The target is a glycosyltransferase 2-like domain-containing protein from a marine sediment metagenome.

Target sequence: MVYGILKLIDKSNKEIGKWDPGQIGYRELQKRNPIANPATMFRMDTVRQIGGYDEEIEHGEDYYLNLAISKRNPILYAPFIVAHYRHHSGMDSIGRDYTKWDKMIREKVLSL

Starting minibinder sequence: MRSAAAVRAAEERERFAASLSPEDRELVEAFFELQMAMRNDPDFGGVESPFDVPLTDEQRERIRRRLREEGEYKQIAYLNLLRAGEIER

Computed backbone of the complex, before any changes:
Amino acid sequence: MVYGILKLIDKSNKEIGKWDPGQIGYRELQKRNPIANPATMFRMDTVRQIGGYDEEIEHGEDYYLNLAISKRNPILYAPFIVAHYRHHSGMDSIGRDYTKWDKMIREKVLSL
Amino acid sequence: MRSAAAVRAAEERERFAASLSPEDRELVEAFFELQMAMRNDPDFGGVESPFDVPLTDEQRERIRRRLREEGEYKQIAYLNLLRAGEIER
Repeated sequence: MVYGILKLIDKSNKEIGKWDPGQIGYRELQKRNPIANPATMFRMDTVRQIGGYDEEIEHGEDYYLNLAISKRNPILYAPFIVAHYRHHSGMDSIGRDYTKWDKMIREKVLSL
Repeated sequence: MRSAAAVRAAEERERFAASLSPEDRELVEAFFELQMAMRNDPDFGGVESPFDVPLTDEQRERIRRRLREEGEYKQIAYLNLLRAGEIER
């Protein structure tokens, strides 16, 4: 697993912000998911080793993968902008709060 | 002519990759290549992320076919598309 920095842009491609989680691991991921899914790449073999996709998780599937992989595998931080995210009205997937799902995901990963 | 900042940014990525173990370098170089390929893909219209692009059904099916045919790192891009609800598991 590898992740990097997400640049937030407006409709004119002007930079208006960025999401940089820094070097993190399992300990930080147990508290929150600062990793932006568009700025992430997974090996499918690693995904299969943790049992694949969990169908009970309706929200936060990316958090589940990040947390479950990081529990037993090193994760690599590439300190570079690797994806852009265009901000527009009606979108906020990076900042959405799924607290109920986050708690369930943490409990599931603890039992792995 | 590229700017001095653009030249330094490219050199910085190369130095970072060169500082890693061979296995980690391969992963990081594949990551940079995949992100650049998605950015430059005409099916995405020059947008940086497939999750933010309204795609036609034909464009989605071409992406799914590429992901099935192209191997391990393209399978990772397929998982990123599952979050958008565009590809079944």

All structures here are computed models, and the binding outcomes are predictions drawn from them, not measurements.

## D24→S/D52→E

In simulations of the complex, the binder's D24→S/D52→E variant binds about as favorably as the starting design. On binder helix 2, serine rests against target L76 as aspartate does, suggesting that this contact needs no charge. Binder loop position 52 has no stable contact with either side chain. Neither substitution is kept.

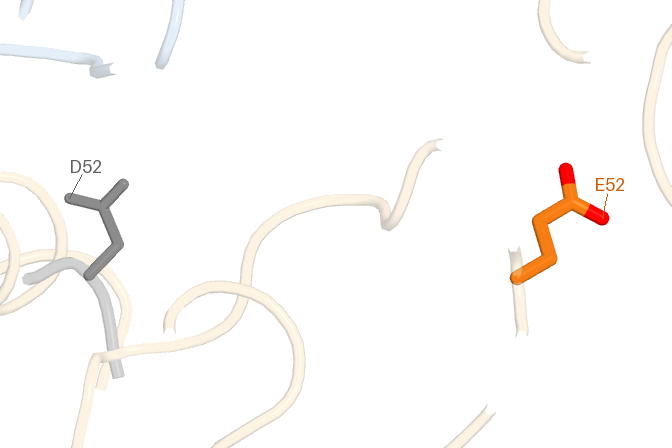
D52→E, with the old binder laid onto the new pose, the old side chain gray and the new one orange; target residues, blue in close-ups, are too distant to be drawn. In every panel, a dashed line is a polar contact in that particular model; the text follows the consensus of the predictions, so the two can differ.

## E23→T/K74→G

Note on E23→T/K74→G: predicted binding goes up. Position 23, on binder helix 2, has no lasting contact before or after. In the binder's strand, K74 has none either, but G74 forms a backbone-to-backbone hydrogen bond with target F42. The pose shifts, and binder E72 no longer sits near the like charge of target D45.

Backbone pairing and reduced repulsion may both help, though neither substitution can be credited alone. This becomes the best design so far.

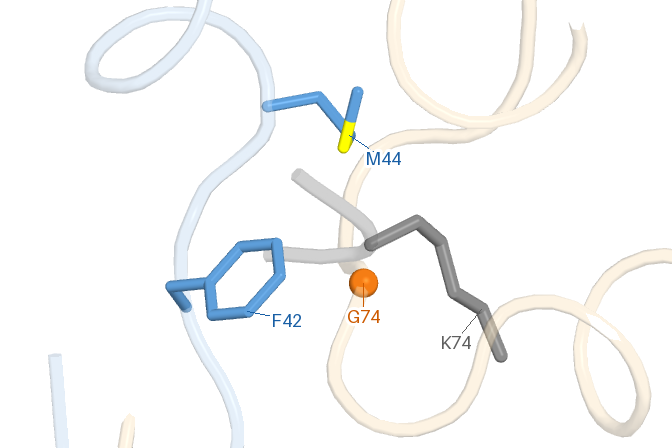
K74→G beside target F42 and M44, with the old binder laid onto the new pose.

## F31→K/Y73→Q

The F31→K/Y73→Q variant is expected to bind far less strongly than the best design so far. Before the change, F31 on binder helix 2 sits among target V2, Y3, A39, T40, M41, A78 and V82, while the binder's strand residue Y73 lies against target M41 and R43.

The variant cannot be placed reliably, so its contacts are unknown. Burying a charged lysine in that largely nonpolar patch is a plausible cause, but losing the tyrosine ring may also matter. The pair is dropped.

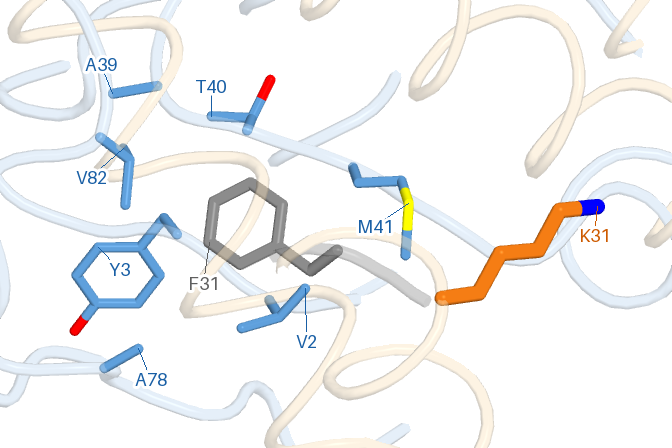
F31→K, with the variant laid onto the earlier pose, among target V2, Y3, A39, T40, M41, A78 and V82.

## R39→P

The R39→P variant's affinity is estimated to be far higher than that of the best design so far. In the binder loop after helix 2, R39 only grazes target I81 and V82, and proline makes no stable contact. The gains appear elsewhere: binder A30, M38 and V47 now meet target M41, A83 and Y85, respectively, while binder L27 loses target M1.

Proline restricts the backbone, so it may hold the loop in a shape that seats its neighbors better. The substitution is carried forward.

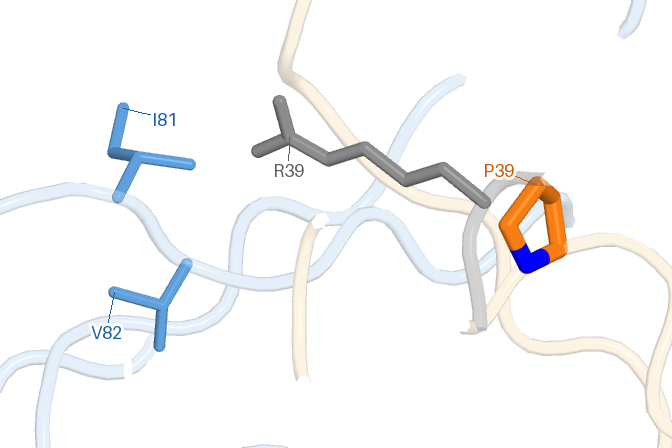
R39→P near target I81 and V82.

## S49→M

In simulations, the S49→M variant binds far less favorably than the best design so far. Either side chain at this binder loop position just brushes target H84, so local contacts do not explain the drop. Elsewhere, binder A30 and M38 lose target M41 and A83, and binder Q35 loses its hydrogen bond to the target P38 backbone, although binder E72 gains packing against target R43. The larger side chain may disturb the loop's shape. S49 stays.

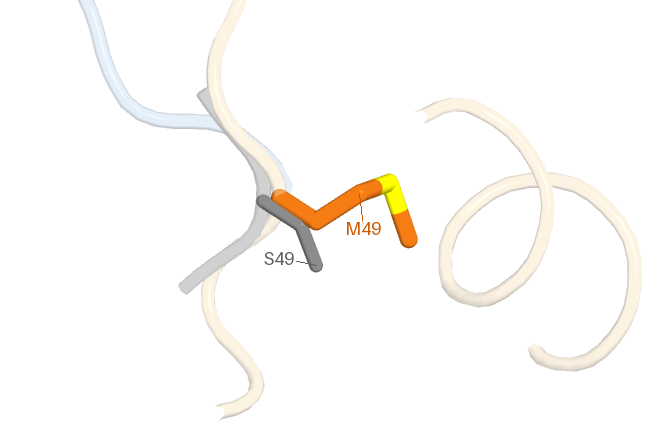
S49→M, with no target residue near enough to be drawn.

## E72→F

Note on E72→F: modeled binding goes up. In the binder's strand, glutamate touches target M41 and forms a salt bridge with target R43, whereas phenylalanine packs against both. Binder E26 now supplies a salt bridge to that arginine, binder L27 regains target M1, and the binder I76 backbone hydrogen-bonds to target N37.

An aromatic ring suits methionine and the flat face of arginine, so the design may gain nonpolar contact while retaining charge pairing. This is now the best design so far.

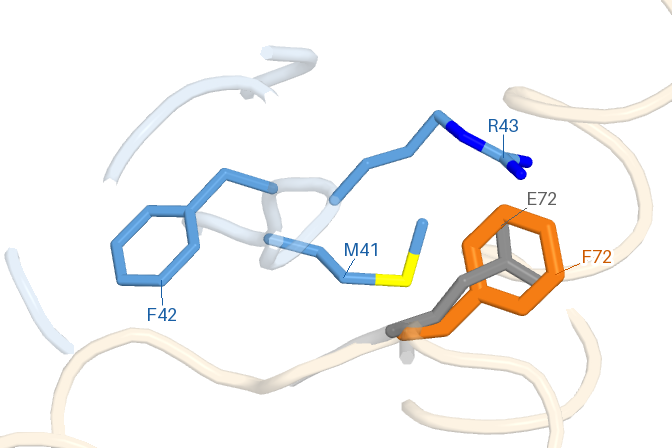
E72→F with target M41, F42 and R43.

## E48→T

The E48→T variant is predicted to bind about as strongly as the best design so far. In the binder loop, threonine gives up glutamate's packing and salt bridge with target R86 but keeps the backbone hydrogen bond with target H84. The salt bridge seems to add little, as is common for charge pairs exposed to water. E48 is retained.

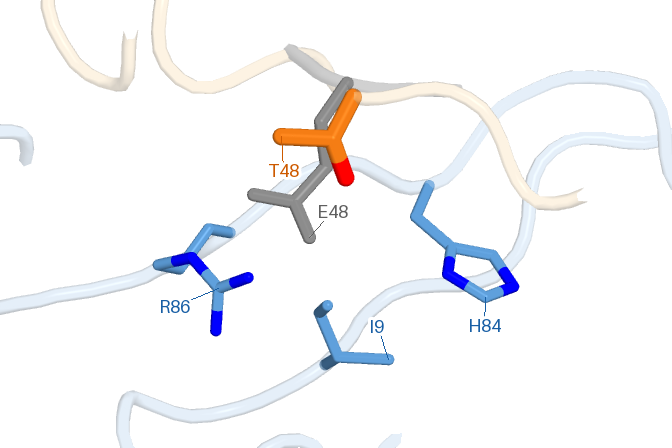
E48→T with target I9, H84 and R86.

## A30→L/Q35→D

The A30→L/Q35→D variant's affinity is estimated to be far lower than that of the best design so far. Both positions lie on binder helix 2. Leucine contacts target M41 as alanine does. Aspartate still touches target V82 but lacks glutamine's hydrogen bonds to the target backbone at P38 and V82. Binder P50 loses target A83 and binder I76 loses its bond to target N37, while binder R13 gains one to the target I81 backbone.

Leucine may crowd the interface, or aspartate's charge may sit poorly near backbone carbonyls. This variant cannot separate the two, and it is discarded.

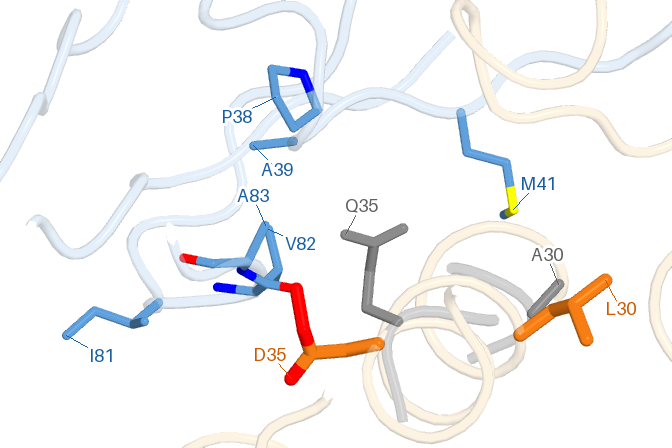
A30→L/Q35→D with target P38, A39, M41, I81, V82 and A83.

## E48→Q

In simulations of the complex, E48→Q binds about as favorably as the best design so far. Glutamine keeps the binder loop's backbone bond with target H84 and lies against target H84 and R86, without the salt bridge. Binder R13 gains a bond to the target I81 backbone, while binder F31 and P50 lose target A78 and H84, respectively. Again the charge appears dispensable. The substitution is not adopted.

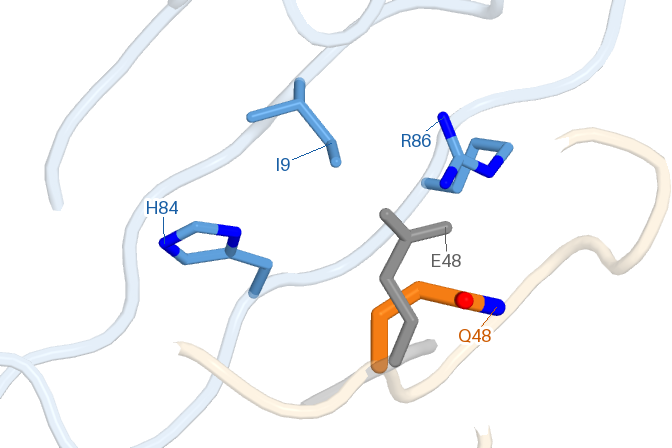
E48→Q with target I9, H84 and R86.

## Q35→A

Note on Q35→A: predicted binding stays about level. Alanine on binder helix 2 still touches target V82 but cannot hydrogen-bond to the target backbone at P38 and V82. Losing those bonds is therefore unlikely to explain the A30→L/Q35→D result alone, which points toward the added charge, the leucine or both. Q35 stays.

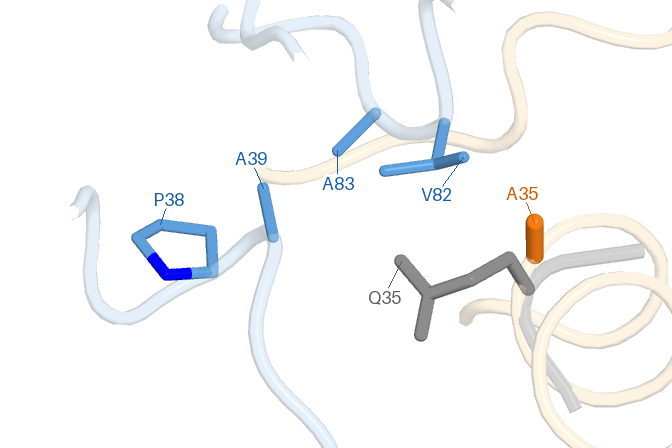
Q35→A with target P38, A39, V82 and A83.

## Q75→S

The Q75→S variant is expected to bind about as strongly as the best design so far. On binder helix 4, glutamine contacts target N37, T40, F42 and D62 and hydrogen-bonds to target N66. The shorter serine keeps the packing and backbone pairing with target T40 and bonds to target N37, while binder I76 loses its own bond to that residue. Glutamine's longer reach appears unnecessary, but the design is left unchanged.

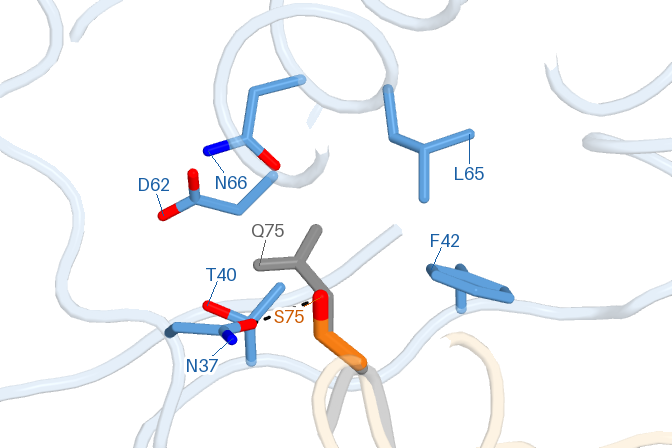
Q75→S with target N37, T40, F42, D62, L65 and N66.

## F16→M/P42→W

The F16→M/P42→W variant's estimated affinity is close to that of the best design so far. On binder helix 1, methionine covers target A78, P79 and F80 as phenylalanine does, suggesting that a flexible nonpolar chain can replace the ring. Binder loop position 42 has no stable contact either way.

Binder E12 gains contact with target F80, and binder G45 and R89 gain hydrogen bonds to target Y85 and G51, without evident benefit. Neither substitution is kept.

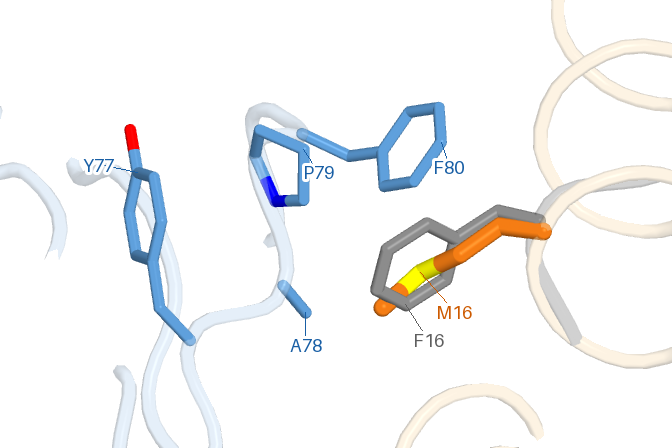
F16→M with target Y77, A78, P79 and F80.

## I76→S

In simulations, the I76→S variant binds about as favorably as the best design so far. Isoleucine on binder helix 4 leans on target N37 and P38. Serine loses that packing, keeps the backbone bond to target N37 and adds side-chain hydrogen bonds to the same residue. Polar contact may compensate for the lost nonpolar surface. I76 is retained.

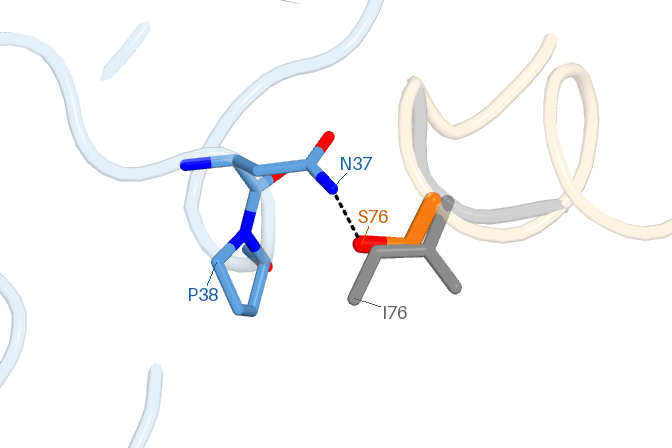
I76→S with target N37 and P38.

## Q35→S/I76→V

Note on Q35→S/I76→V: computed binding is essentially unchanged. Serine on binder helix 2 keeps the packing and hydrogen bond with target V82 but loses the bond to target P38. Valine on binder helix 4 reproduces isoleucine's contacts with target N37 and P38. Both positions again seem to tolerate smaller, uncharged side chains. The pair is not carried forward.

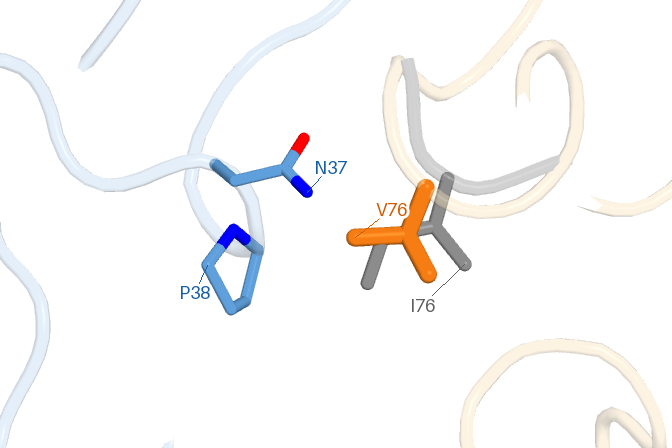
I76→V with target N37 and P38.

## Y73→P

The Y73→P variant is predicted to bind less strongly than the best design so far. With either residue, the binder's strand pairs with the backbone of target F42 and lies against target F42 and M44, so the contacts do not explain the loss. Proline lacks an amide hydrogen, generally fits strands poorly and offers less surface than tyrosine, any of which could contribute. Y73 stays.

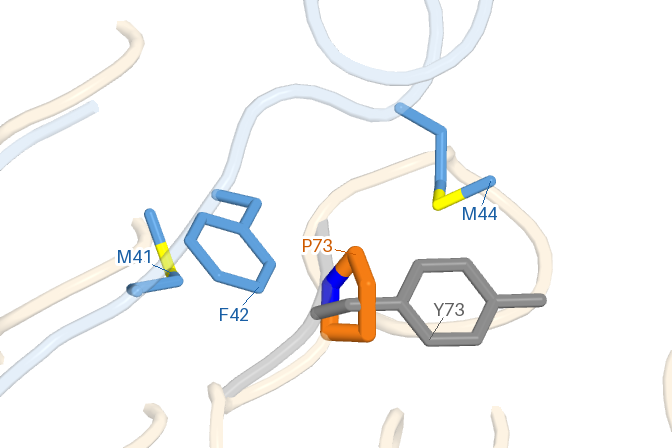
Y73→P with target M41, F42 and M44.

## F32→W/I87→V

The F32→W/I87→V variant's affinity is estimated to be near that of the best design so far. F32 on binder helix 2 touches target A78, F80 and V82, whereas tryptophan retains only target F80. In the binder's tail, valine loses isoleucine's faint contact with target M44. Binder F31 also loses target A78, and binder R13 gains a bond to the target I81 backbone. The patch appears to tolerate some rearrangement. Neither substitution is adopted.

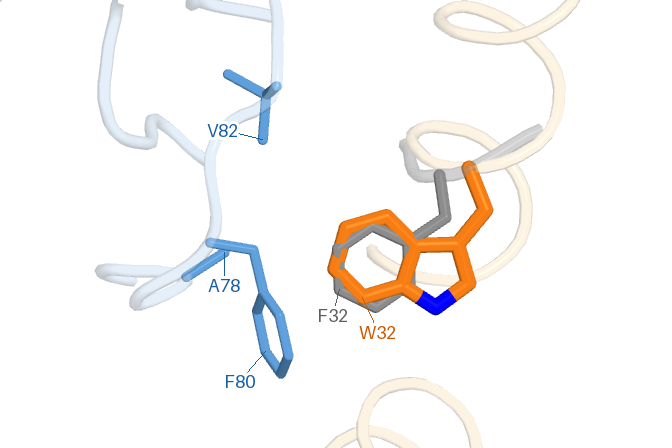
F32→W with target A78, F80 and V82.

## Q75→Y

In simulations of the complex, Q75→Y binds about as favorably as the best design so far. Tyrosine extends this binder helix 4 position's packing to target L65 and N66 and hydrogen-bonds to the latter's backbone as well as its side chain. However, backbone pairing with target T40 disappears, as do binder I76's contacts with target N37 and binder E26's salt bridge with target R43. Gains and losses may cancel. Q75 is kept.

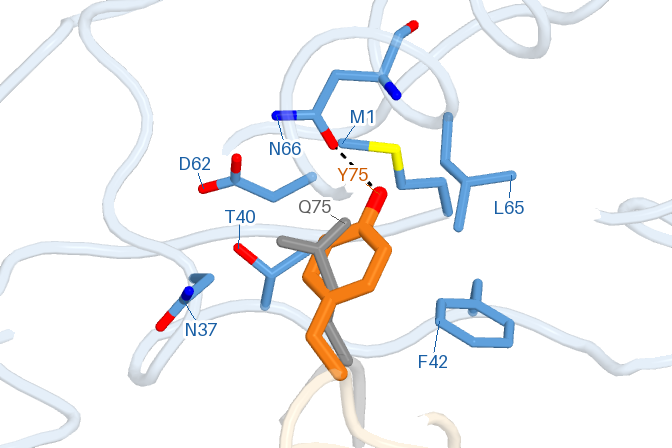
Q75→Y with target M1, N37, T40, F42, D62, L65 and N66.

## G45→V

Note on G45→V: predicted binding holds roughly steady. Glycine in the binder loop skims target Y85, while valine rests against target H88. This new contact seems to offer little net benefit, and G45 stays.

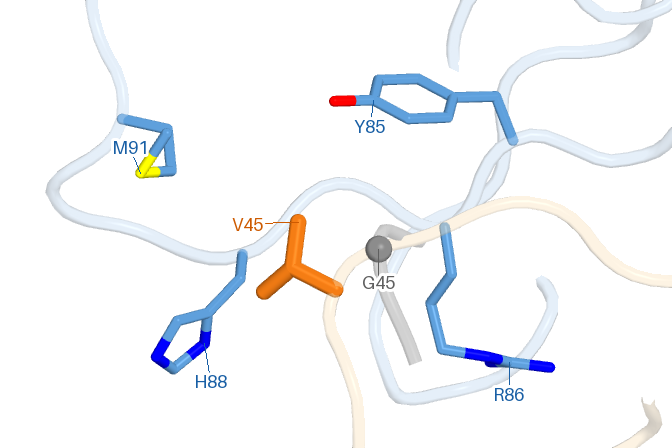
G45→V near target Y85, R86, H88 and M91, with the old binder laid onto the new pose.

## The resulting design

The best design overall carries E23→T/R39→P/E72→F/K74→G. Its interface is modeled with confidence, and it is predicted to bind far better than the start.

Final sequence: MRSAAAVRAAEERERFAASLSPTDRELVEAFFELQMAMPNDPDFGGVESPFDVPLTDEQRERIRRRLREEGFYGQIAYLNLLRAGEIER

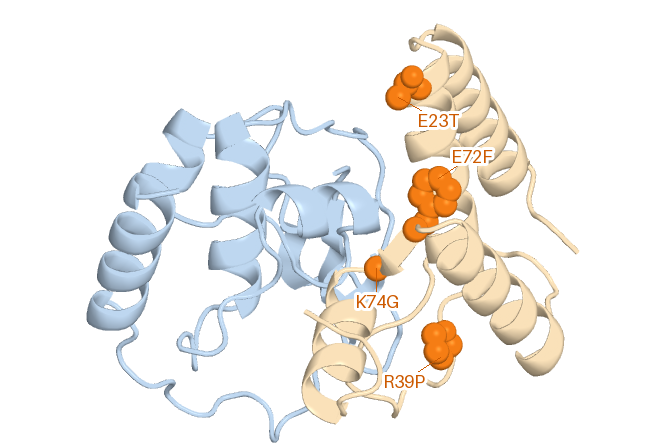
The whole final complex, with the target pale blue, the binder pale orange and the side chains that differ from the start as orange spheres.

## What the target wants from a binder

The predictions favor a nonpolar core. Binder F31 sits at its center, among target V2, Y3, M41, A78 and V82, supported by binder L27, A30 and L34. Binder F16 and F32 cover the patch around target F80, where other large nonpolar side chains appear acceptable.

Beside that core, the models favor backbone pairing: binder G71, Y73 and Q75 with target M44, F42 and T40, and binder G46 and E48 with target R86 and H84. In the binder, they prefer phenylalanine to glutamate at 72, proline to arginine at 39, and the T23/G74 pair to the original residues. Binder Y78, L79 and L82 add packing, and binder R83 and R89 pair with target E61 and E55, though no variant tests these.

Binder positions 48, 75 and 76 tolerate varied side chains, and 35 accepts small neutral ones, with no predicted gain. The binder substitutions to avoid, according to the predictions, are methionine at 49, proline in the strand at 73, and the pairs F31→K/Y73→Q and A30→L/Q35→D, each of which includes a new charge at a position facing the nonpolar core.